# Changing a minibinder against 8-oxo-dGTP diphosphatase

The target is 8-oxo-dGTP diphosphatase from a Verrucomicrobiales bacterium.

Target sequence: MKALAGNPVRVAAGLVFKNDELLISKRPESVHLGGLWEFPGGKLEIGETYEDCVIREIYEELGIEVKVDYIFEEVLHQYGDITIFIKFFICKLLRGEPKKIQCSDFVWVRRNDLGIYDFPSADIKIINRLRNDNALWGN

Starting binder: MTFREFVKGMSELLLYDFYDALLEAGETEAAKKLKEALLHPREFTPEELKEMEEVMKKAREAFEEARRRRREQQ

In silico complex, binder last:
Amino acid sequence: MKALAGNPVRVAAGLVFKNDELLISKRPESVHLGGLWEFPGGKLEIGETYEDCVIREIYEELGIEVKVDYIFEEVLHQYGDITIFIKFFICKLLRGEPKKIQCSDFVWVRRNDLGIYDFPSADIKIINRLRNDNALWGN
Amino acid sequence: MTFREFVKGMSELLLYDFYDALLEAGETEAAKKLKEALLHPREFTPEELKEMEEVMKKAREAFEEARRRRREQQ
């Protein structure tokens, strides 16, 4: 790790499961900014924990309540001179049905279908790890 | 309106992928504008948002070109 990274941008992302399916979302179609899918999440606000951030962002984007189960992975990623630190949390749906509040589309995706969707570069490692985790799906 | 409101719904990671793609494409002025908007939130005028619309269009084009190149290197 390079010592020049200073103050990374802190991001939380949610891996929201309902039974055997994982929730993914897509940005608003009116903007159409790249055609990529994403895990719900966002940048930490001042004084916010990562867990609180991911719960808040999921509610803001999709209108559902979740609980954080555990941290799945932490990723430090470099974009030019910007460093991003992301915590990915396994989350369980507690209440509600997803709505298109801050996204143009969403899908509950099965393990074997996850690979047909395009994701940002920082998510590639997580996608591979999710697909290879037998205990995560179908318990 | 803030830039984050302008692009609400977008993954933070996708916005940074766009920044990286602009740098790779040599679009340094567009990259500077996107970086400033991402790191230093403020209210944007309608004129500034129109400029950011062009920045995002360039970023999408650069991002798609970068993805195309990676597929060709398979």
């Amino acid at each position: 790790m390079k010592a020049l990274a200073g103050n990374p941008v802190r991001v939380a992302a949610g891996l929201v499961f309902k039974n055997d399916e994982l929730l993914i979302s897509k940005r608003p179609e009116s903007v159409h900014l790249g055609g990529l899918w994403e895990f719900p999440g966002g940048k930490l606000e001042i004084g916010e924990t990562y867990e609180d951030c991911v719960i808040r962002e999921i509610y803001e984007e999709l209108g559902i309540e979740v609980k954080v189960d555990y941290i799945f992975e932490e990723v430090l990623h470099q974009y030019g001179d910007i460093t991003i630190f992301i915590k990915f949390f396994i989350c369980k749906l507690l209440r509600g049905e997803p709505k298109k509040i801050q996204c143009s589309d969403f899908v509950w995706v099965r393990r074997n279908d996850l690979g047909i969707y395009d994701f940002p570069s920082a998510d590639i490692k997580i996608i591979n790890r999710l697909r290879n985790d037998n205990a995560l799906w179908g318990n | 309106m803030t830039f984050r409101e302008f692009v609400k719904g977008m993954s933070e990671l996708l916005l940074y992928d766009f920044y990286d793609a602009l740098l790779e494409a040599g679009e340094t002025e567009a990259a500077k504008k996107l970086k400033e908007a991402l790191l230093h939130p403020r209210e944007f005028t309608p004129e500034e948002l129109k400029e950011m619309e062009e920045v995002m269009k360039k970023a999408r084009e650069a991002f798609e070109e970068a993805r195309r190149r990676r597929r060709e290197q398979q």

All structures here are computed, and the effects on binding are predictions that no experiment has tested.

## Y19Q + E64D

With Y19Q + E64D, computed binding goes down. In the starting design, our first template, the binder's Y19 rests against target Y79 and I82 and hydrogen-bonds to target D81, while E64 only grazes target G34. The mutant has no reliable bound position. Glutamine can hydrogen-bond but lacks a ring's broad packing surface, making Y19Q the likelier cause.

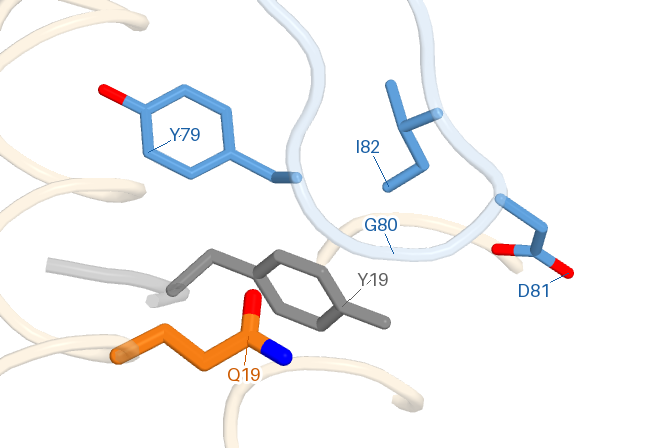
Y19Q near target Y79, D81 and I82, with the old side chain gray, the new one orange and target residues blue. Here and below, any dashes link polar atoms that lie close in one sampled model; the text goes by what most predictions agree on, which may be fewer bonds.

## L14I + Y19K

The predicted effect of L14I + Y19K is negative. Binder L14 normally touches target L36, and isoleucine moves its branch closer to the backbone. Lysine at 19 could in principle pair with target D81, but it again removes the ring. With the binding mode uncertain, neither change can be singled out.

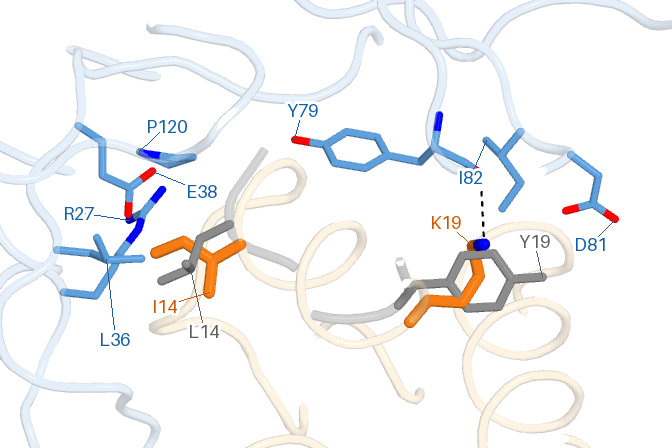
Y19K and L14I with target L36, Y79, D81 and I82.

## L13H + R60K

L13H + R60K also lowers computed binding. The template's L13 sits against target I86, P120 and A122, a nonpolar patch that probably suits histidine poorly. Lysine keeps the charge of binder R60 but reshapes a side chain that lies along target H32 and L33. No dependable complex emerges.

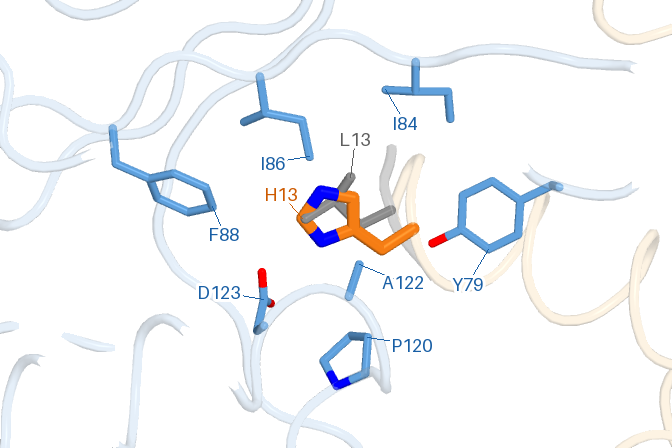
L13H beside target I86, P120 and A122.

## L13Q + L14F + L39I

For L13Q + L14F + L39I, the predicted effect is negative, and the binder's placement is unclear. Glutamine brings a polar amide to the same greasy patch, plausibly giving up water without finding a partner. The other changes alter the leucines that meet target L36 and I82, so they may contribute too.

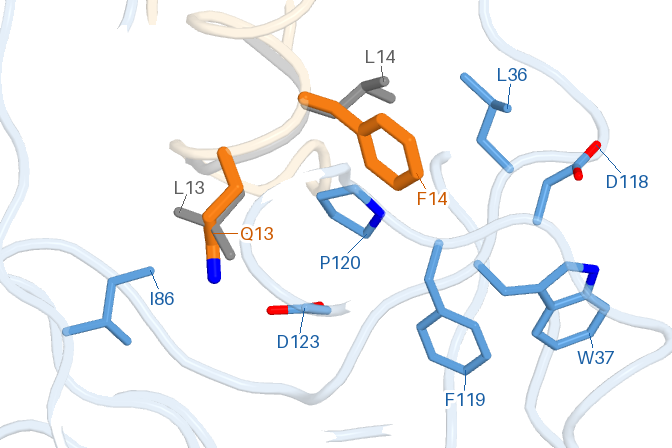
L13Q and L14F among target L36, I86 and P120.

## D17N + F18Q + F63Y

Computed binding drops with D17N + F18Q + F63Y. Binder D17 hydrogen-bonds to target Y79 and to both the side chain and backbone of S121. Asparagine swaps an acceptor oxygen for a donor, which may upset that network. The rings that meet target L33 and L36 change as well, and no convincing arrangement remains to separate these effects.

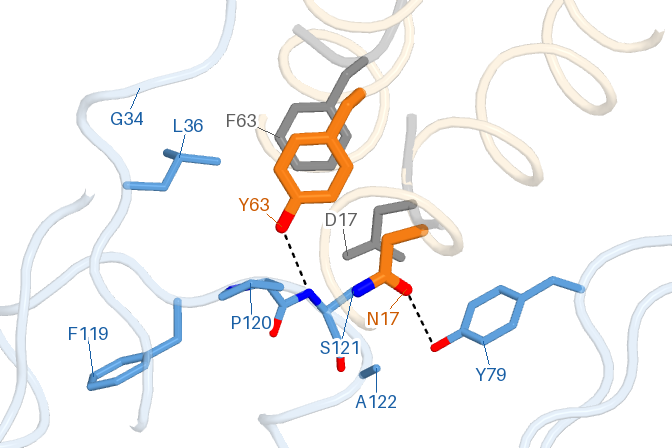
D17N and F63Y with target L36, Y79 and S121.

## K35Y + E64D

K35Y + E64D has a negative predicted effect. The template's K35 forms a salt bridge with target D81 and lies against I82. Tyrosine cannot supply that charge, a plausible reason the mutant finds no clear seat, although E64D is not tested alone.

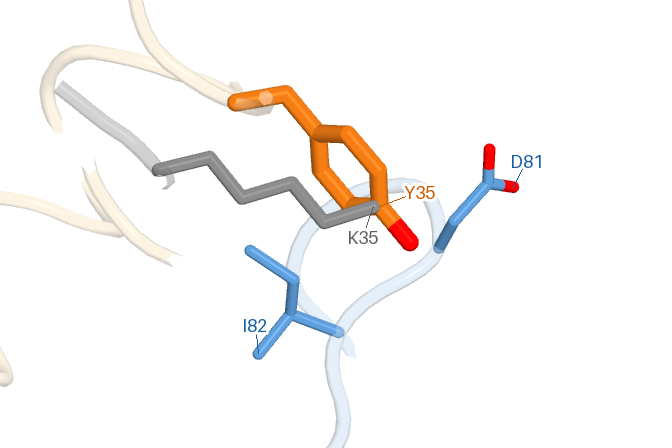
K35Y next to target D81 and I82.

## Y16L + Y19E + K35W

Combining Y16L + Y19E + K35W sends computed binding down. Leucine shrinks a side chain that touches target V9, Y79, I82 and I84. Meanwhile, the other changes put a negative charge near target D81 and remove its positive partner. That looks unfavorable, but the complex is too uncertain to judge each change.

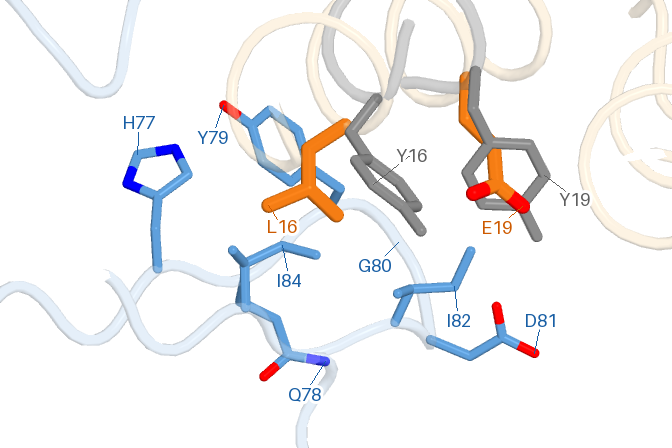
Y16L and Y19E, overlaid on the template's pose, with target Y79, D81, I82 and I84.

## Y16R + D17N

The predicted effect of Y16R + D17N is negative, again without a trustworthy docking position. Arginine brings a charge to the largely hydrophobic surroundings of binder position 16, and asparagine removes the carboxylate facing target Y79 and S121. Either could be costly.

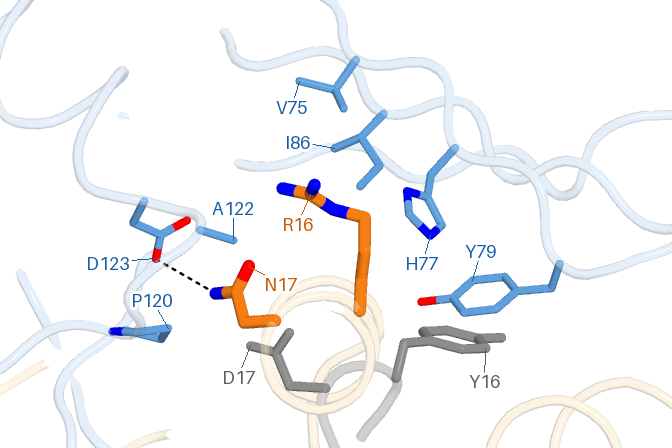
Y16R and D17N near target Y79, I86 and P120.

## S11D + Y19F + M56H

Computed binding falls for S11D + Y19F + M56H. Binder S11 hydrogen-bonds to target E38, which an aspartate would be expected to repel. Phenylalanine keeps the ring at 19 but lacks the hydroxyl for target D81. Binder M56 has no consistent contact to lose. The mutant's fit is unresolved, so these explanations are tentative.

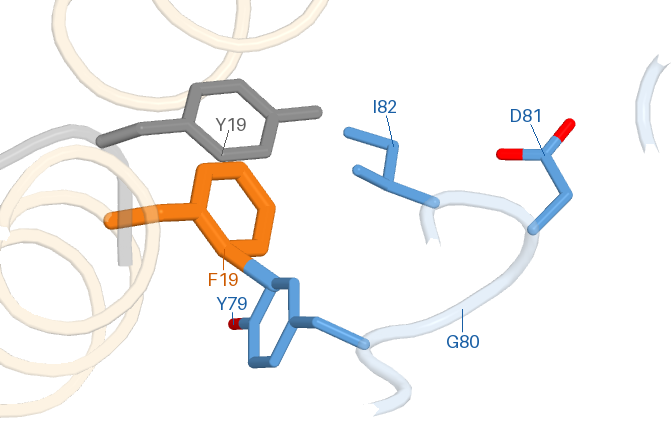
Y19F beside target Y79, D81 and I82.

## L13I + D20E + F63W

L13I + D20E + F63W leaves computed binding about level. Isoleucine keeps leucine's contacts with target I86, P120 and A122, and tryptophan still meets target L36. Glutamate at 20 stays against target Y79 but loses a hydrogen bond to the G80 backbone. These swaps appear tolerated together, and the template stays.

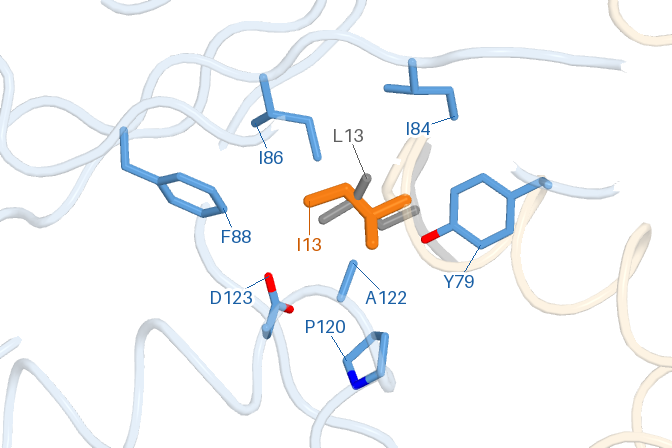
L13I against target I86, P120 and A122.

## S11A + F63L

With S11A + F63L, the predicted effect is neutral. Alanine still touches target E38 without serine's hydrogen bond, while leucine only brushes target L36. Binder K35 gains some contact with target D81. Neither the hydroxyl nor the ring seems essential here, but neither change is adopted.

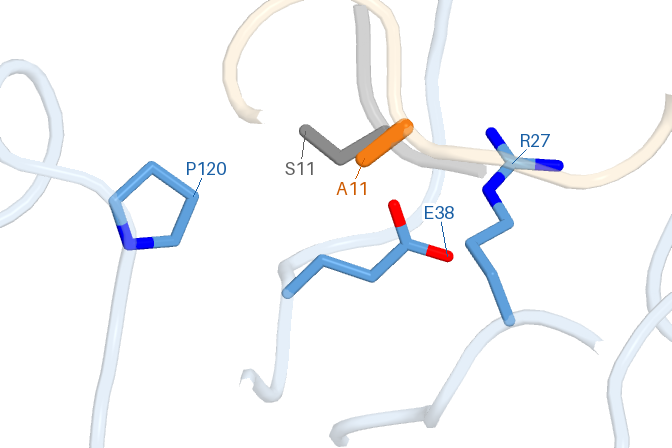
S11A near target R27, E38 and P120.

## Y16L + D17E

Computed binding goes up sharply with Y16L + D17E, and this mutant becomes the template. Leucine gives up target V9 but holds on to Y79, I82 and I84. Glutamate preserves the hydrogen bonds to target Y79 and S121, and its longer chain also rests on P120. Nearby, binder S11 shifts its packing from target E38 to R27, and binder L13 leaves target A122.

A smaller hydrophobe beside a longer acid may let this helix settle better, though the credit belongs to the pair. The earlier loss with Y16L now looks more likely to come from Y19E and K35W.

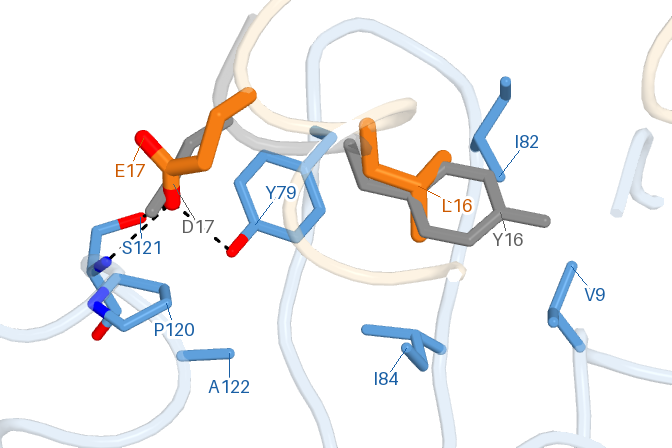
D17E and Y16L with target Y79, I82, I84, P120 and S121.

## M10Q + S11N + F63R

M10Q + S11N + F63R has a strongly negative predicted effect. Q10 reaches target R27 and L33, and R63 still meets target L36, but N11 loses serine's hydrogen bond to target E38. The binder shifts, and its E17 no longer hydrogen-bonds to target Y79. Since alanine was tolerated at 11, that displacement may matter more than the missing hydroxyl. A new backbone hydrogen bond from binder G9 to target R27 does not compensate.

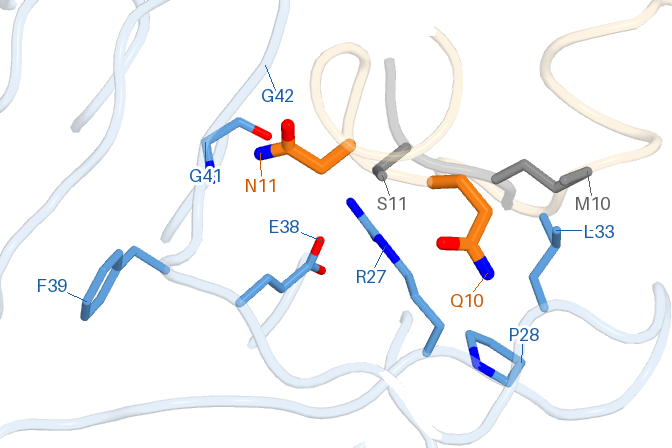
S11N and M10Q near target R27, L33 and E38.

## L13K + E17D + E64Q

For L13K + E17D + E64Q, computed binding plunges and no well-defined complex forms. Lysine puts a charge where leucine meets target I86 and P120, while aspartate shortens the acid that also reaches P120. Binder E64 has just a glancing contact with target L33. Every polar replacement at 13 has come in a losing mutant, though always with other changes.

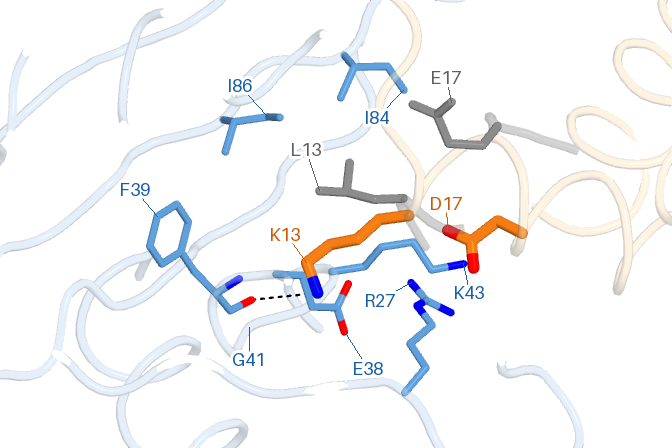
L13K and E17D with target E38, K43, I84 and I86.

## K35E + F63M

The predicted effect of K35E + F63M is large and negative. E35 still touches target I82, but the salt bridge to target D81 becomes a close meeting of like charges. Binder Y19 loses its hydrogen bond to D81 too. M63 lets go of target L36, but weakening that contact was tolerated earlier, so the charge reversal is the stronger suspect.

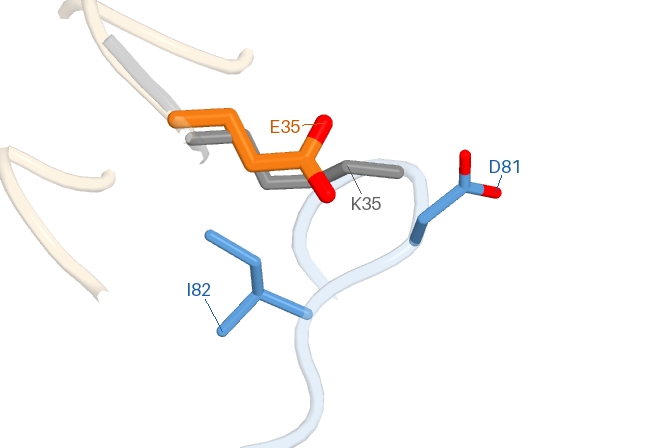
K35E beside target D81 and I82.

## L14I + L16Y + E17D

L14I + L16Y + E17D brings computed binding down steeply. Y16 regains target V9, D17 keeps its hydrogen bonds but loses target P120, and I14 lies against target L33, L36 and P120. Binder L13 and L39 also regain contacts, so lost packing overall is no explanation. The result supports the L16 and E17 pair, although L14I may share the blame.

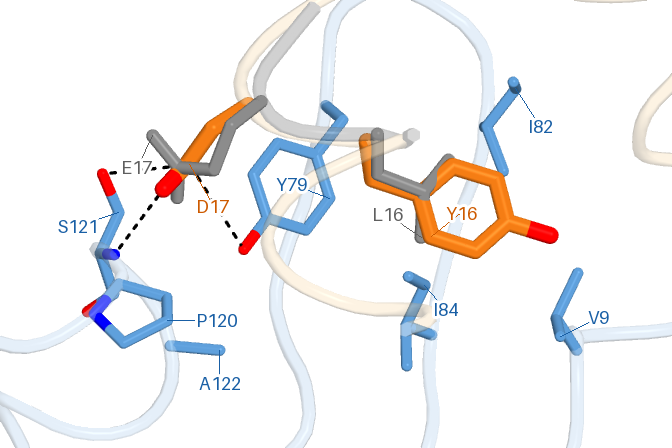
E17D and L16Y with target V9, Y79, P120 and S121.

## L14Q + E64K

With L14Q + E64K, computed binding goes up, and both changes join the template. Q14 only skims target L36 and E38, much as leucine did, while K64 makes firmer contact with target L33. A polar residue may suit the loosely packed position 14, and lysine's long chain can lie along a leucine. These small differences do not fully explain the gain.

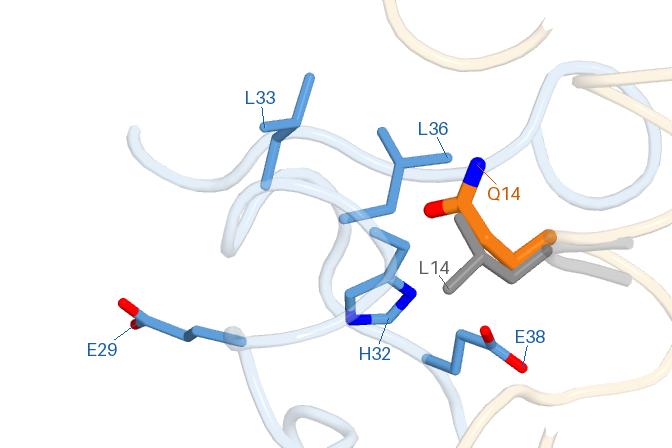
L14Q near target L33, L36 and E38.

## F18Y + D20E + R67M

The predicted effect of F18Y + D20E + R67M is positive, and all are kept. F18 has no lasting contact in the template, but tyrosine's hydroxyl hydrogen-bonds to target E29. M67 gives up arginine's salt bridge to target D118, stays against that residue and adds L36. E20 again keeps target Y79 and loses the G80 backbone bond. Binder M10, K35 and L39 gain packing as well. As D20E appeared in a neutral mutant, the other changes are the likelier contributors.

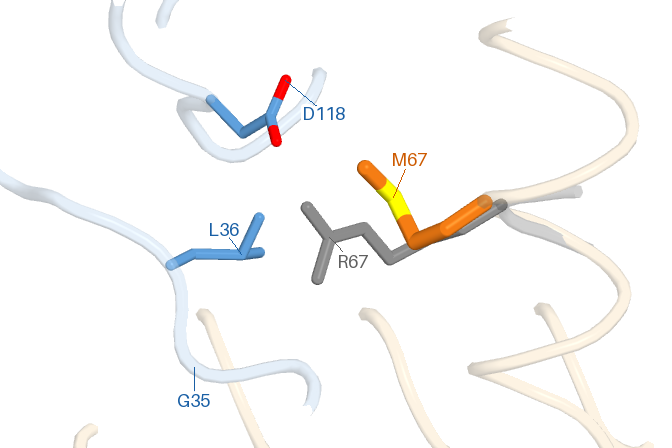
R67M with target G35, L36 and D118.

## What the target wants

The best design carries L14Q + Y16L + D17E + F18Y + D20E + E64K + R67M. Its modeled interface is confident, and its predicted binding is far better than at the start.

Final binder: MTFREFVKGMSELQLLEYYEALLEAGETEAAKKLKEALLHPREFTPEELKEMEEVMKKAREAFKEAMRRRREQQ

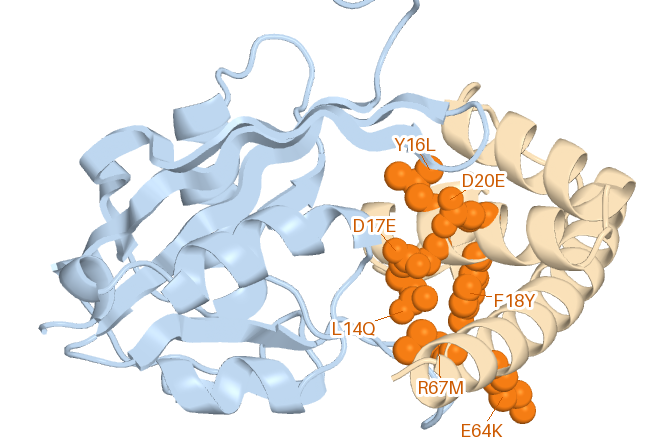
The final complex, with the target pale blue, the binder pale orange and side chains that differ from the start as orange spheres.

The predictions favor an interface built on the binder's second helix. Position 13 suits leucine or isoleucine against target I86 and P120. Leucine at 16, covering target Y79, I82 and I84, works best together with glutamate at 17, which hydrogen-bonds to target Y79 and S121 and rests on P120.

Around target D81 and I82, they favor keeping binder Y19 for its ring and hydroxyl, K35 for its charge and L39 for packing. Toward the edges, they favor a small residue at 11, glutamine at 14, tyrosine at 18 facing target E29, and lysine at 64. Hydrophobic residues at 63 and 67 cover target L36, while binder R71 pairs with target D118.

The predictions disfavor polar residues at 13, arginine at 16, asparagine at 17, any tested replacement of Y19 or K35, and acids facing target E38 or D81. Every mutant combines changes, so these preferences are inferences about each position.